# Fitting a minibinder to a CopY family regulator

An arginine projects from a helix of the target, a CopY family transcriptional regulator from Streptomycetaceae, and meets both acidic and nonpolar side chains of a 69-residue minibinder. Nearby lie a helical surface of alanines and threonines and a pair of strands joined by a loop.

Target sequence: MADTDNERRPSGELEASVLAALWAAGAPQTAAQIRTSIPQPLARTTVATLLARLYEKGAIDRSPAGRGFAYHPVEDAHGLTARRMHRELDQDADRGLVLARFVEGLNSQDEAELRRLLEDDTL

Starting binder: GYLRRLQLQTLLVLVNDFYSEPEPDYQDPELREAMAALGFTEAQKAEVARVMREGTFQEAVALVERLAA

Predicted structure:
Amino acid sequence: MADTDNERRPSGELEASVLAALWAAGAPQTAAQIRTSIPQPLARTTVATLLARLYEKGAIDRSPAGRGFAYHPVEDAHGLTARRMHRELDQDADRGLVLARFVEGLNSQDEAELRRLLEDDTL
Amino acid sequence: GYLRRLQLQTLLVLVNDFYSEPEPDYQDPELREAMAALGFTEAQKAEVARVMREGTFQEAVALVERLAA
Repeated sequence: MADTDNERRPSGELEASVLAALWAAGAPQTAAQIRTSIPQPLARTTVATLLARLYEKGAIDRSPAGRGFAYHPVEDAHGLTARRMHRELDQDADRGLVLARFVEGLNSQDEAELRRLLEDDTL
Repeated sequence: GYLRRLQLQTLLVLVNDFYSEPEPDYQDPELREAMAALGFTEAQKAEVARVMREGTFQEAVALVERLAA
């Protein structure tokens, strides 16, 4: 039923196709490269909007490539989670207070692990 | 809010795309439409096109972000 009745899924399905193309490429891609790899003849602005949406929701990121940027998916679930935490921190006007509340909420095991990680970064 | 951030990011993707072309059309209707969506005037669109043609990608991004502010 769902497959035969579901012919109206334009934006979500296209976003999934762009994300799938990025995963299949295995390397960062420009908008032009994505247009070439997707079988539908999508307008330049359509692909740009899809990339902008994926970027704003944190599903993809960008890296320097030539004179500009190329896009890549967030590599794993832990990385996606960490990026979401950073976005939450960025949205609060008082980053320091948010960090203080986060540290206050840590159990002793997580506190010890965080301390270990921060000390290793000073080497 | 969100719609304006999306419009800005869309324009930045298009600007980036044109820097990869061997002979880009800085008067491309899709590029100009994306600038119009952000409310850029004809003079501002012409300045963006000039900077894209004559400057660096970083200079074009900085101009677009300033105009969209």

All structures and binding outcomes here are computed, reflecting how good an interface is predicted to be rather than any experiment. Each mutant is made from, and compared with, the incumbent, the best design so far.

## The face of helix 1 and its partner, helix 4

What does D17->E do on the binder's helix 1?

Predicted binding is essentially unchanged, so D17 stays. Aspartate and glutamate both form salt bridges with target R35 and R44. The longer side chain gives up a hydrogen bond to the backbone of target A32 and lies against R44, apparently an even trade.

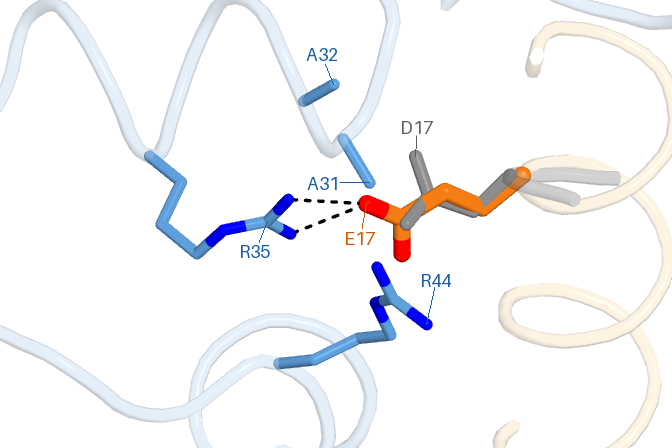
D17->E is shown with the old side chain in gray, the new one in orange and target A31, A32, R35 and R44 in blue. Each close-up shows one of several predicted models, with close polar atoms joined by dashes; the text counts only contacts that most of the models share.

How does Q9->Y, earlier on the same helix, fare?

Predicted affinity is far lower, and Q9 is retained. The glutamine rests against target A52, Y55 and E56, whereas the tyrosine mutant cannot be placed reliably. The ring may be too bulky, but there are no dependable contacts to confirm that.

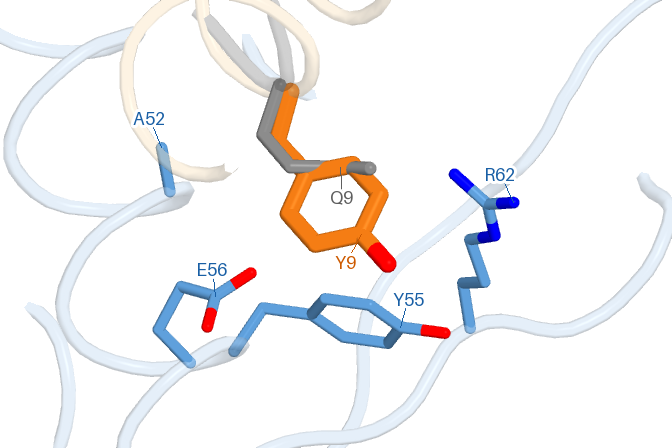
Q9->Y is shown with target A52, Y55, E56 and R62.

What follows from F57->D on helix 4?

Computed binding goes down, and the incumbent stands. The phenylalanine spans target R67, G68 and F69, while aspartate reaches only R67. Binder N16 also loses its hydrogen bond to the F69 backbone. Binder E30 gains hydrogen bonds to target T45, which seemingly cannot make up for these losses.

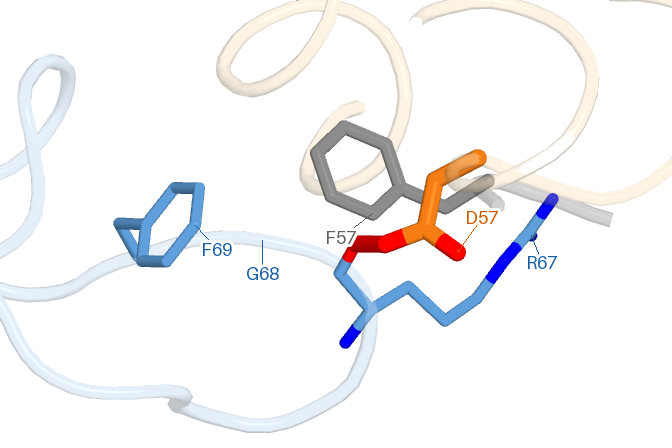
F57->D appears beside target R67, G68 and F69.

What about L6->V, near the start of helix 1?

This substitution is predicted to improve binding, and the mutant becomes the incumbent. Leucine touches target A52 and R53; valine touches R53 and E56, and binder R5 now also leans on E56. The shorter, beta-branched side chain may let this end of the helix settle more comfortably.

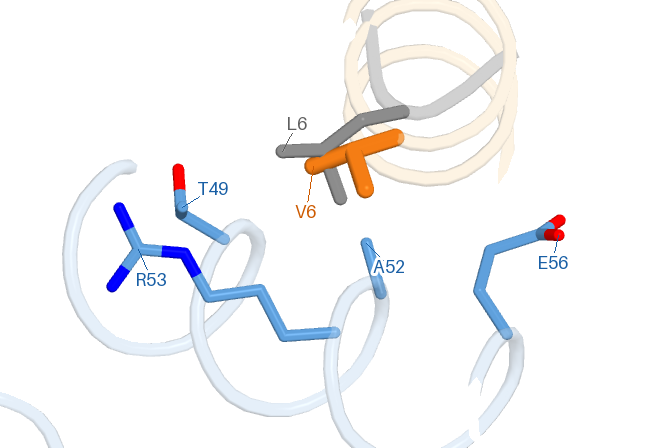
L6->V is drawn with target T49, A52, R53 and E56.

How does the middle of helix 1 respond to V13->H?

Predicted binding is reduced, so V13 remains. Valine sits against target A48 and L51. Histidine keeps those neighbors, adds A52 and hydrogen-bonds to Y71, but binder L14 loses touch with target T45. A larger, polar ring probably fits this nonpolar patch poorly, despite reaching farther.

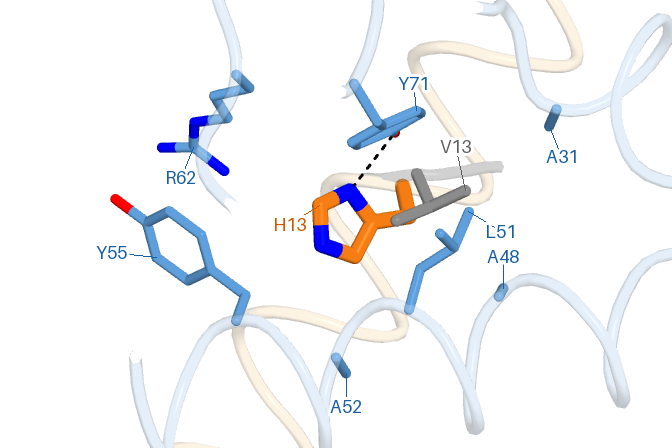
V13->H is shown among target residues including A48, L51, A52 and Y71.

## Helices 2 and 4 on the flanks

What is the effect of E30->Q on helix 2?

Computed binding stays about level, and E30 is kept. Glutamate simply rests on target T45, while glutamine adds hydrogen bonds to its side chain and backbone. Meanwhile the salt bridge from binder D28 to target R44 disappears, and the rearrangement brings no net benefit.

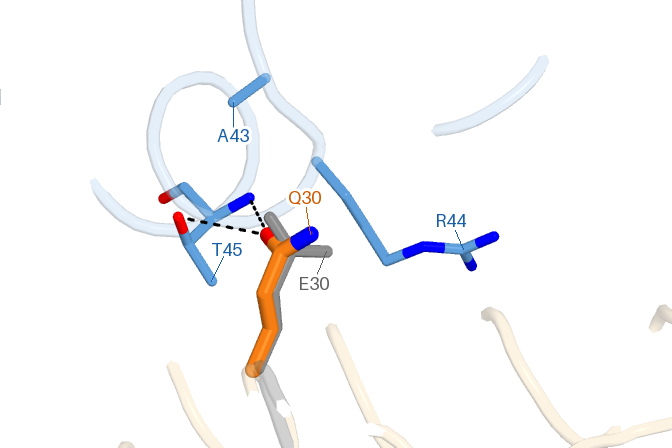
E30->Q appears with target A43, R44 and T45.

What happens with F57->Y?

It is predicted to impair binding and is set aside. Tyrosine adds only a hydroxyl, yet it keeps just target F69 and loses R67 and G68, although binder T10 picks up target T49. Taken with the aspartate mutant, this suggests that position 57 needs to cover the whole stretch from R67 to F69.

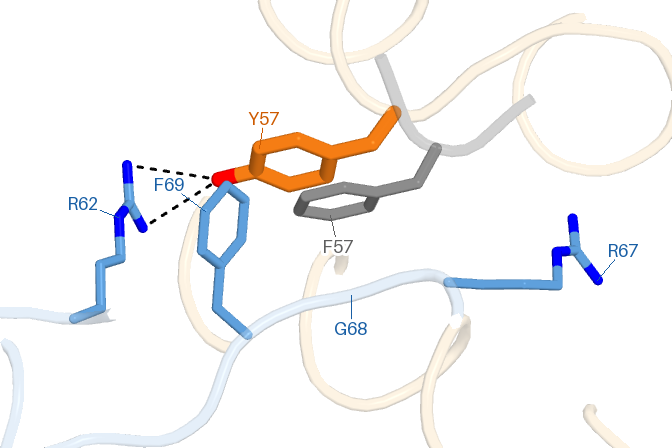
F57->Y is drawn beside target R62, R67, G68 and F69.

And Q58->N, one residue along?

Predicted affinity is about the same, leaving Q58 in place. Neither amide makes a lasting contact with the target, which probably explains the indifference. Binder D28 again loses its salt bridge to target R44, a hint that this pairing contributes little.

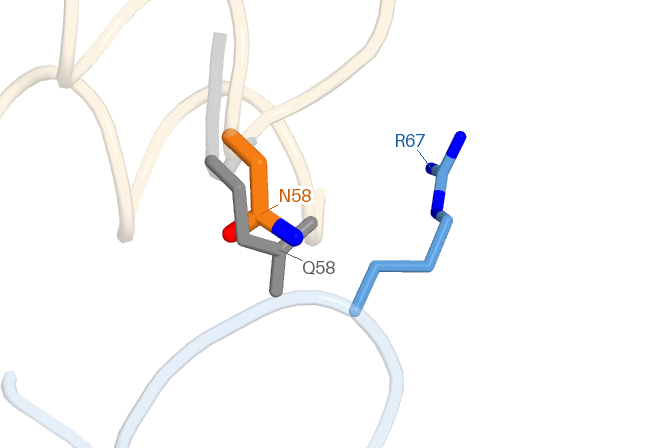
Q58->N is shown with target R67.

## Helix 1 and the target's helical surface

What does Q9->K do?

Predicted affinity is lower, so glutamine stays. Lysine preserves the contacts with target A52, Y55 and E56 and adds a salt bridge to E56, while binder E30 gains a hydrogen bond to the target T45 backbone. These contacts do not explain the decline. One possibility is that partly burying a charge costs more than the salt bridge returns.

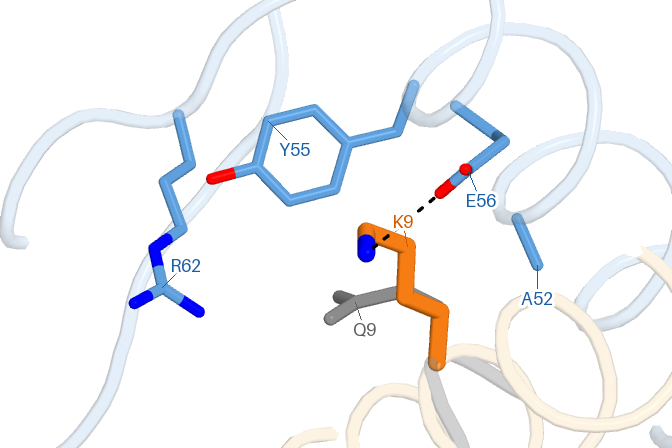
Q9->K appears with target A52, Y55, E56 and R62.

How does Y19->M, at the far end of helix 1, turn out?

Computed binding goes up, and M19 joins V6 in the incumbent. Tyrosine lies against target R67, whereas methionine has no persistent target contact in this model. Elsewhere, binder T10 gains target T49 and binder D28 loses target R44. The contacts give no clear cause, though removing the ring may ease the fit beside the target's loop.

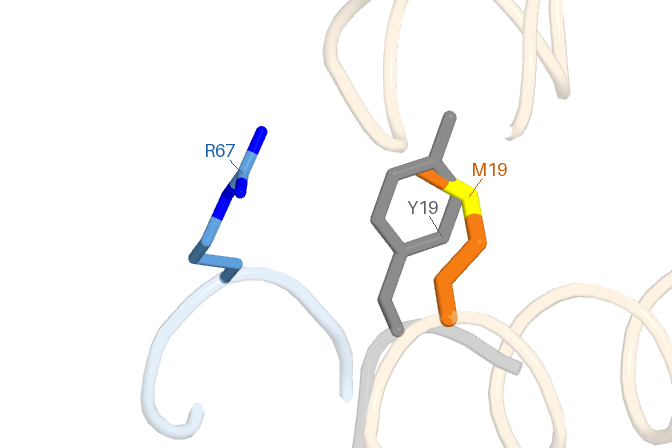
Y19->M is drawn with target R67.

With M19 in place, what does E30->Q do?

Predicted binding is effectively unchanged, and the substitution is not adopted. Glutamine again adds hydrogen bonds to the side chain and backbone of target T45, which glutamate only touches. This time no salt bridge is lost, so the extra bonds themselves appear to be worth little.

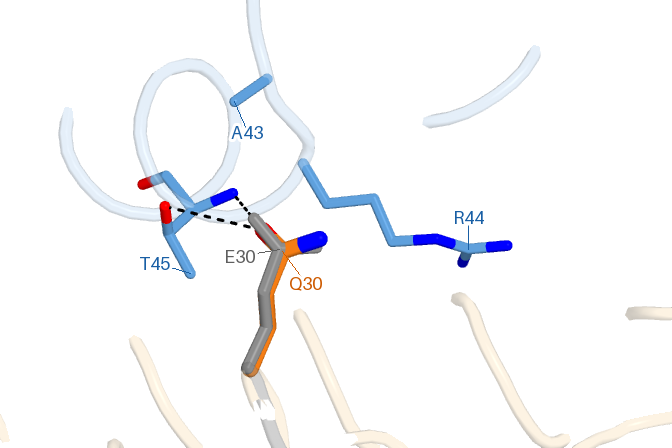
E30->Q is shown beside target A43, R44 and T45.

What comes of T10->N on helix 1?

Computed binding goes down sharply, and T10 is retained. Threonine nestles against target A48 and T49; asparagine replaces that fit with a hydrogen bond to T49. Binder V6 also loses target R53, and binder L14 loses target T45. With losses on both sides, threonine's compact, methyl-bearing shape seems to help seat the whole helix.

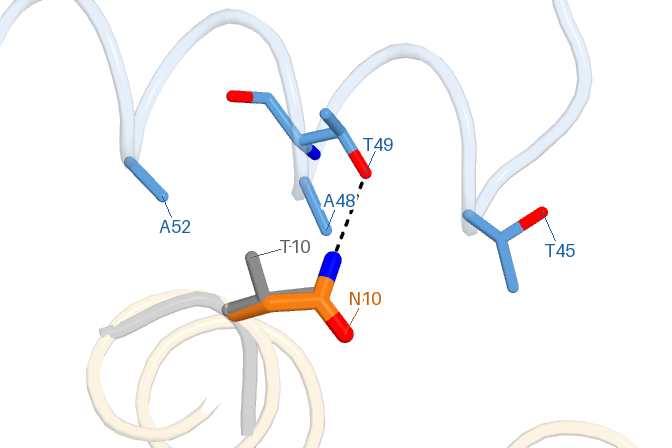
T10->N appears among target T45, A48, T49 and A52.

Where does Q9->V leave the design?

Predicted binding is reduced, and the incumbent holds. Valine touches target A52, Y55 and E56 as glutamine does, but binder L14 and E30 both come away from target T45. Since aromatic, charged and small nonpolar replacements all fare worse, the position appears to suit a long, neutral, polar side chain.

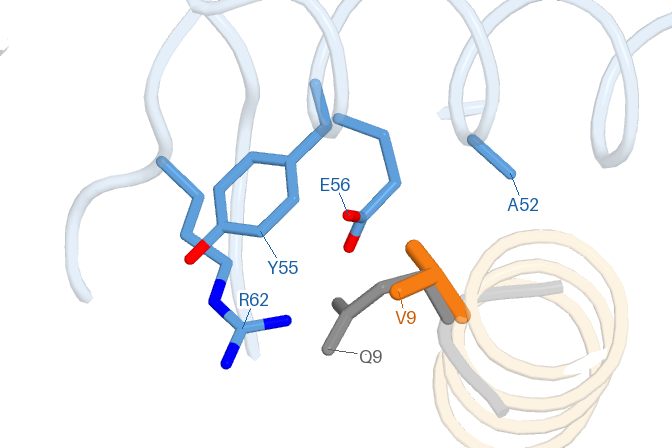
Q9->V is drawn with target A52, Y55, E56 and R62.

## The target's loop and the edges of the site

What is the result of N16->G on helix 1?

Predicted affinity is higher, and G16 is carried forward with V6 and M19. Asparagine contacts target G68 and F69 and hydrogen-bonds to the F69 backbone, while glycine only grazes R67 and G68. Lost contacts do not account for a gain, and glycine usually destabilizes a helix. Removing the side chain may relieve crowding against the target backbone.

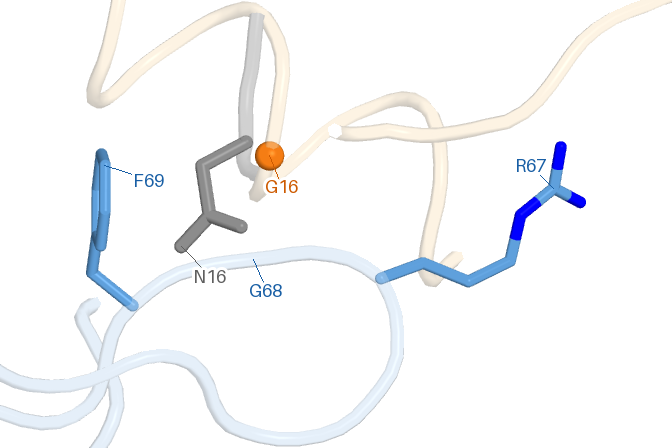
N16->G is shown with target R67, G68 and F69.

How does V6->I compare?

Computed binding holds roughly steady, so valine remains. Isoleucine keeps target R53 and E56 and also reaches A52, as leucine does. Touching A52 is therefore unlikely to be leucine's drawback. Beta branching and contact with E56, shared by valine and isoleucine, are more plausible advantages.

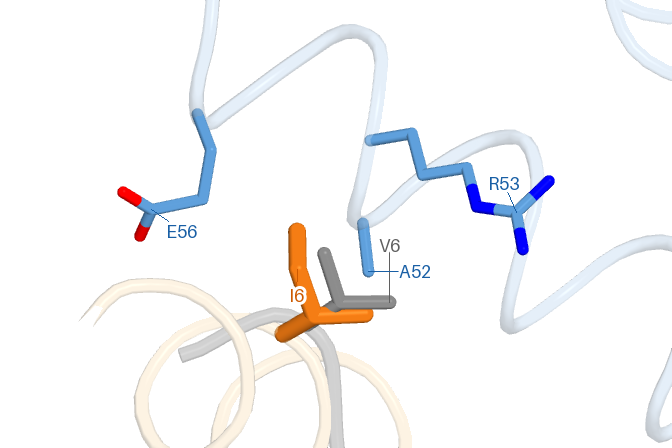
V6->I appears beside target A52, R53 and E56.

What about M19->R?

Predicted affinity hardly moves, and M19 stays. In the current incumbent, methionine does touch target R67; arginine instead hydrogen-bonds to that residue's backbone. Both side chains are long and flexible, so flexibility may matter more here than charge, which would fit tyrosine's poorer showing.

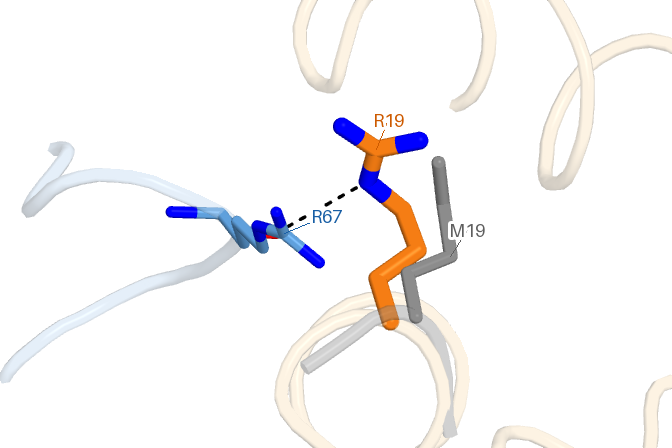
M19->R is drawn beside target R67.

What does E30->A do on helix 2?

It leaves predicted binding about the same, and E30 is kept. Glutamate rests on target T45, which alanine scarcely reaches. Neither trimming this contact nor adding hydrogen bonds through glutamine makes a difference, so the position seems peripheral.

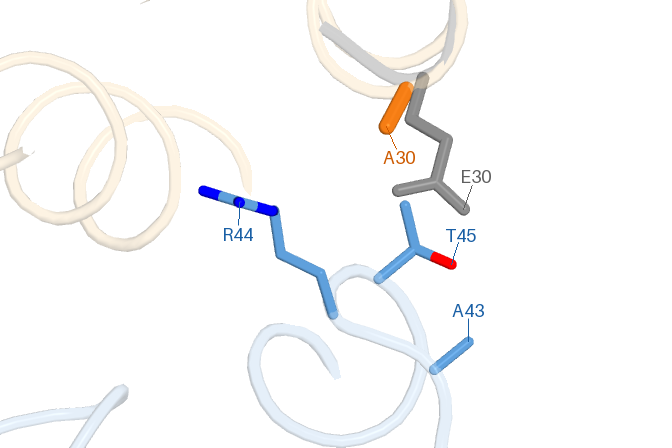
E30->A is shown with target A43, R44 and T45.

How does E21->S fare in the loop after helix 1?

Predicted binding is largely unchanged, and the incumbent keeps E21. Glutamate forms a salt bridge with target R44, while serine only brushes it. Exposed salt bridges often add little, and binder D17 may already give this arginine the partner it needs.

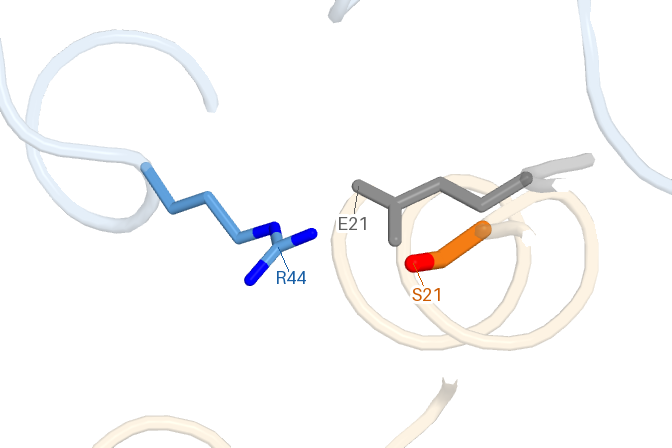
E21->S appears with target R44.

## The interface as a whole

The best design of the series carries L6->V + N16->G + Y19->M. Its predicted affinity is far higher than that of the starting binder, and its interface is modelled with confidence.

Final binder: GYLRRVQLQTLLVLVGDFMSEPEPDYQDPELREAMAALGFTEAQKAEVARVMREGTFQEAVALVERLAA

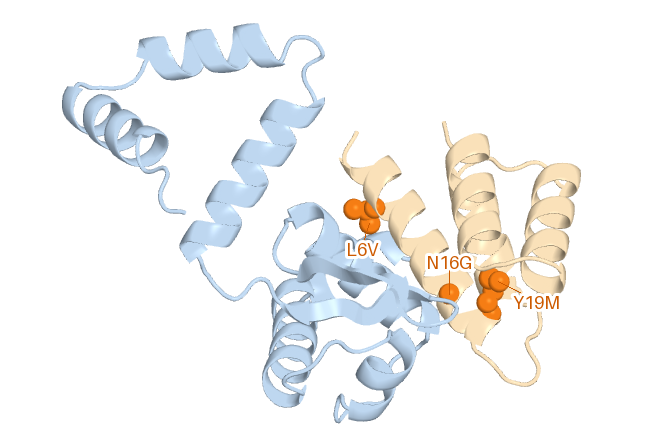
The final complex shows the target in pale blue and the binder in pale orange, with orange spheres marking L6->V + N16->G + Y19->M.

What does this target want from a binder?

The predictions favor a helix that presents compact side chains to the target's helical surface: valine or isoleucine at binder position 6, threonine at 10 against target A48, and valine at 13 against A48 and L51. They prefer glutamine at 9, which lies along target A52, Y55 and E56 and, in the final model, hydrogen-bonds to R62. From helix 4, phenylalanine at 57 best covers target R67 to F69. Near that same loop, glycine is favored at 16 and a flexible methionine or arginine at 19.

Either acidic residue serves at binder position 17, facing target R35 and R44. Binder L14 and F18 also lie against R44, and binder R5 pairs with target E56, though no mutant tests them. Binder positions 21, 30 and 58 tolerate the substitutions tried.

The predictions argue against tyrosine, lysine or valine at 9, asparagine at 10, histidine at 13, and aspartate or tyrosine at 57. Several of these add a hydrogen bond or salt bridge and still lower predicted affinity, so on this surface a close fit appears to count for more than an extra polar contact.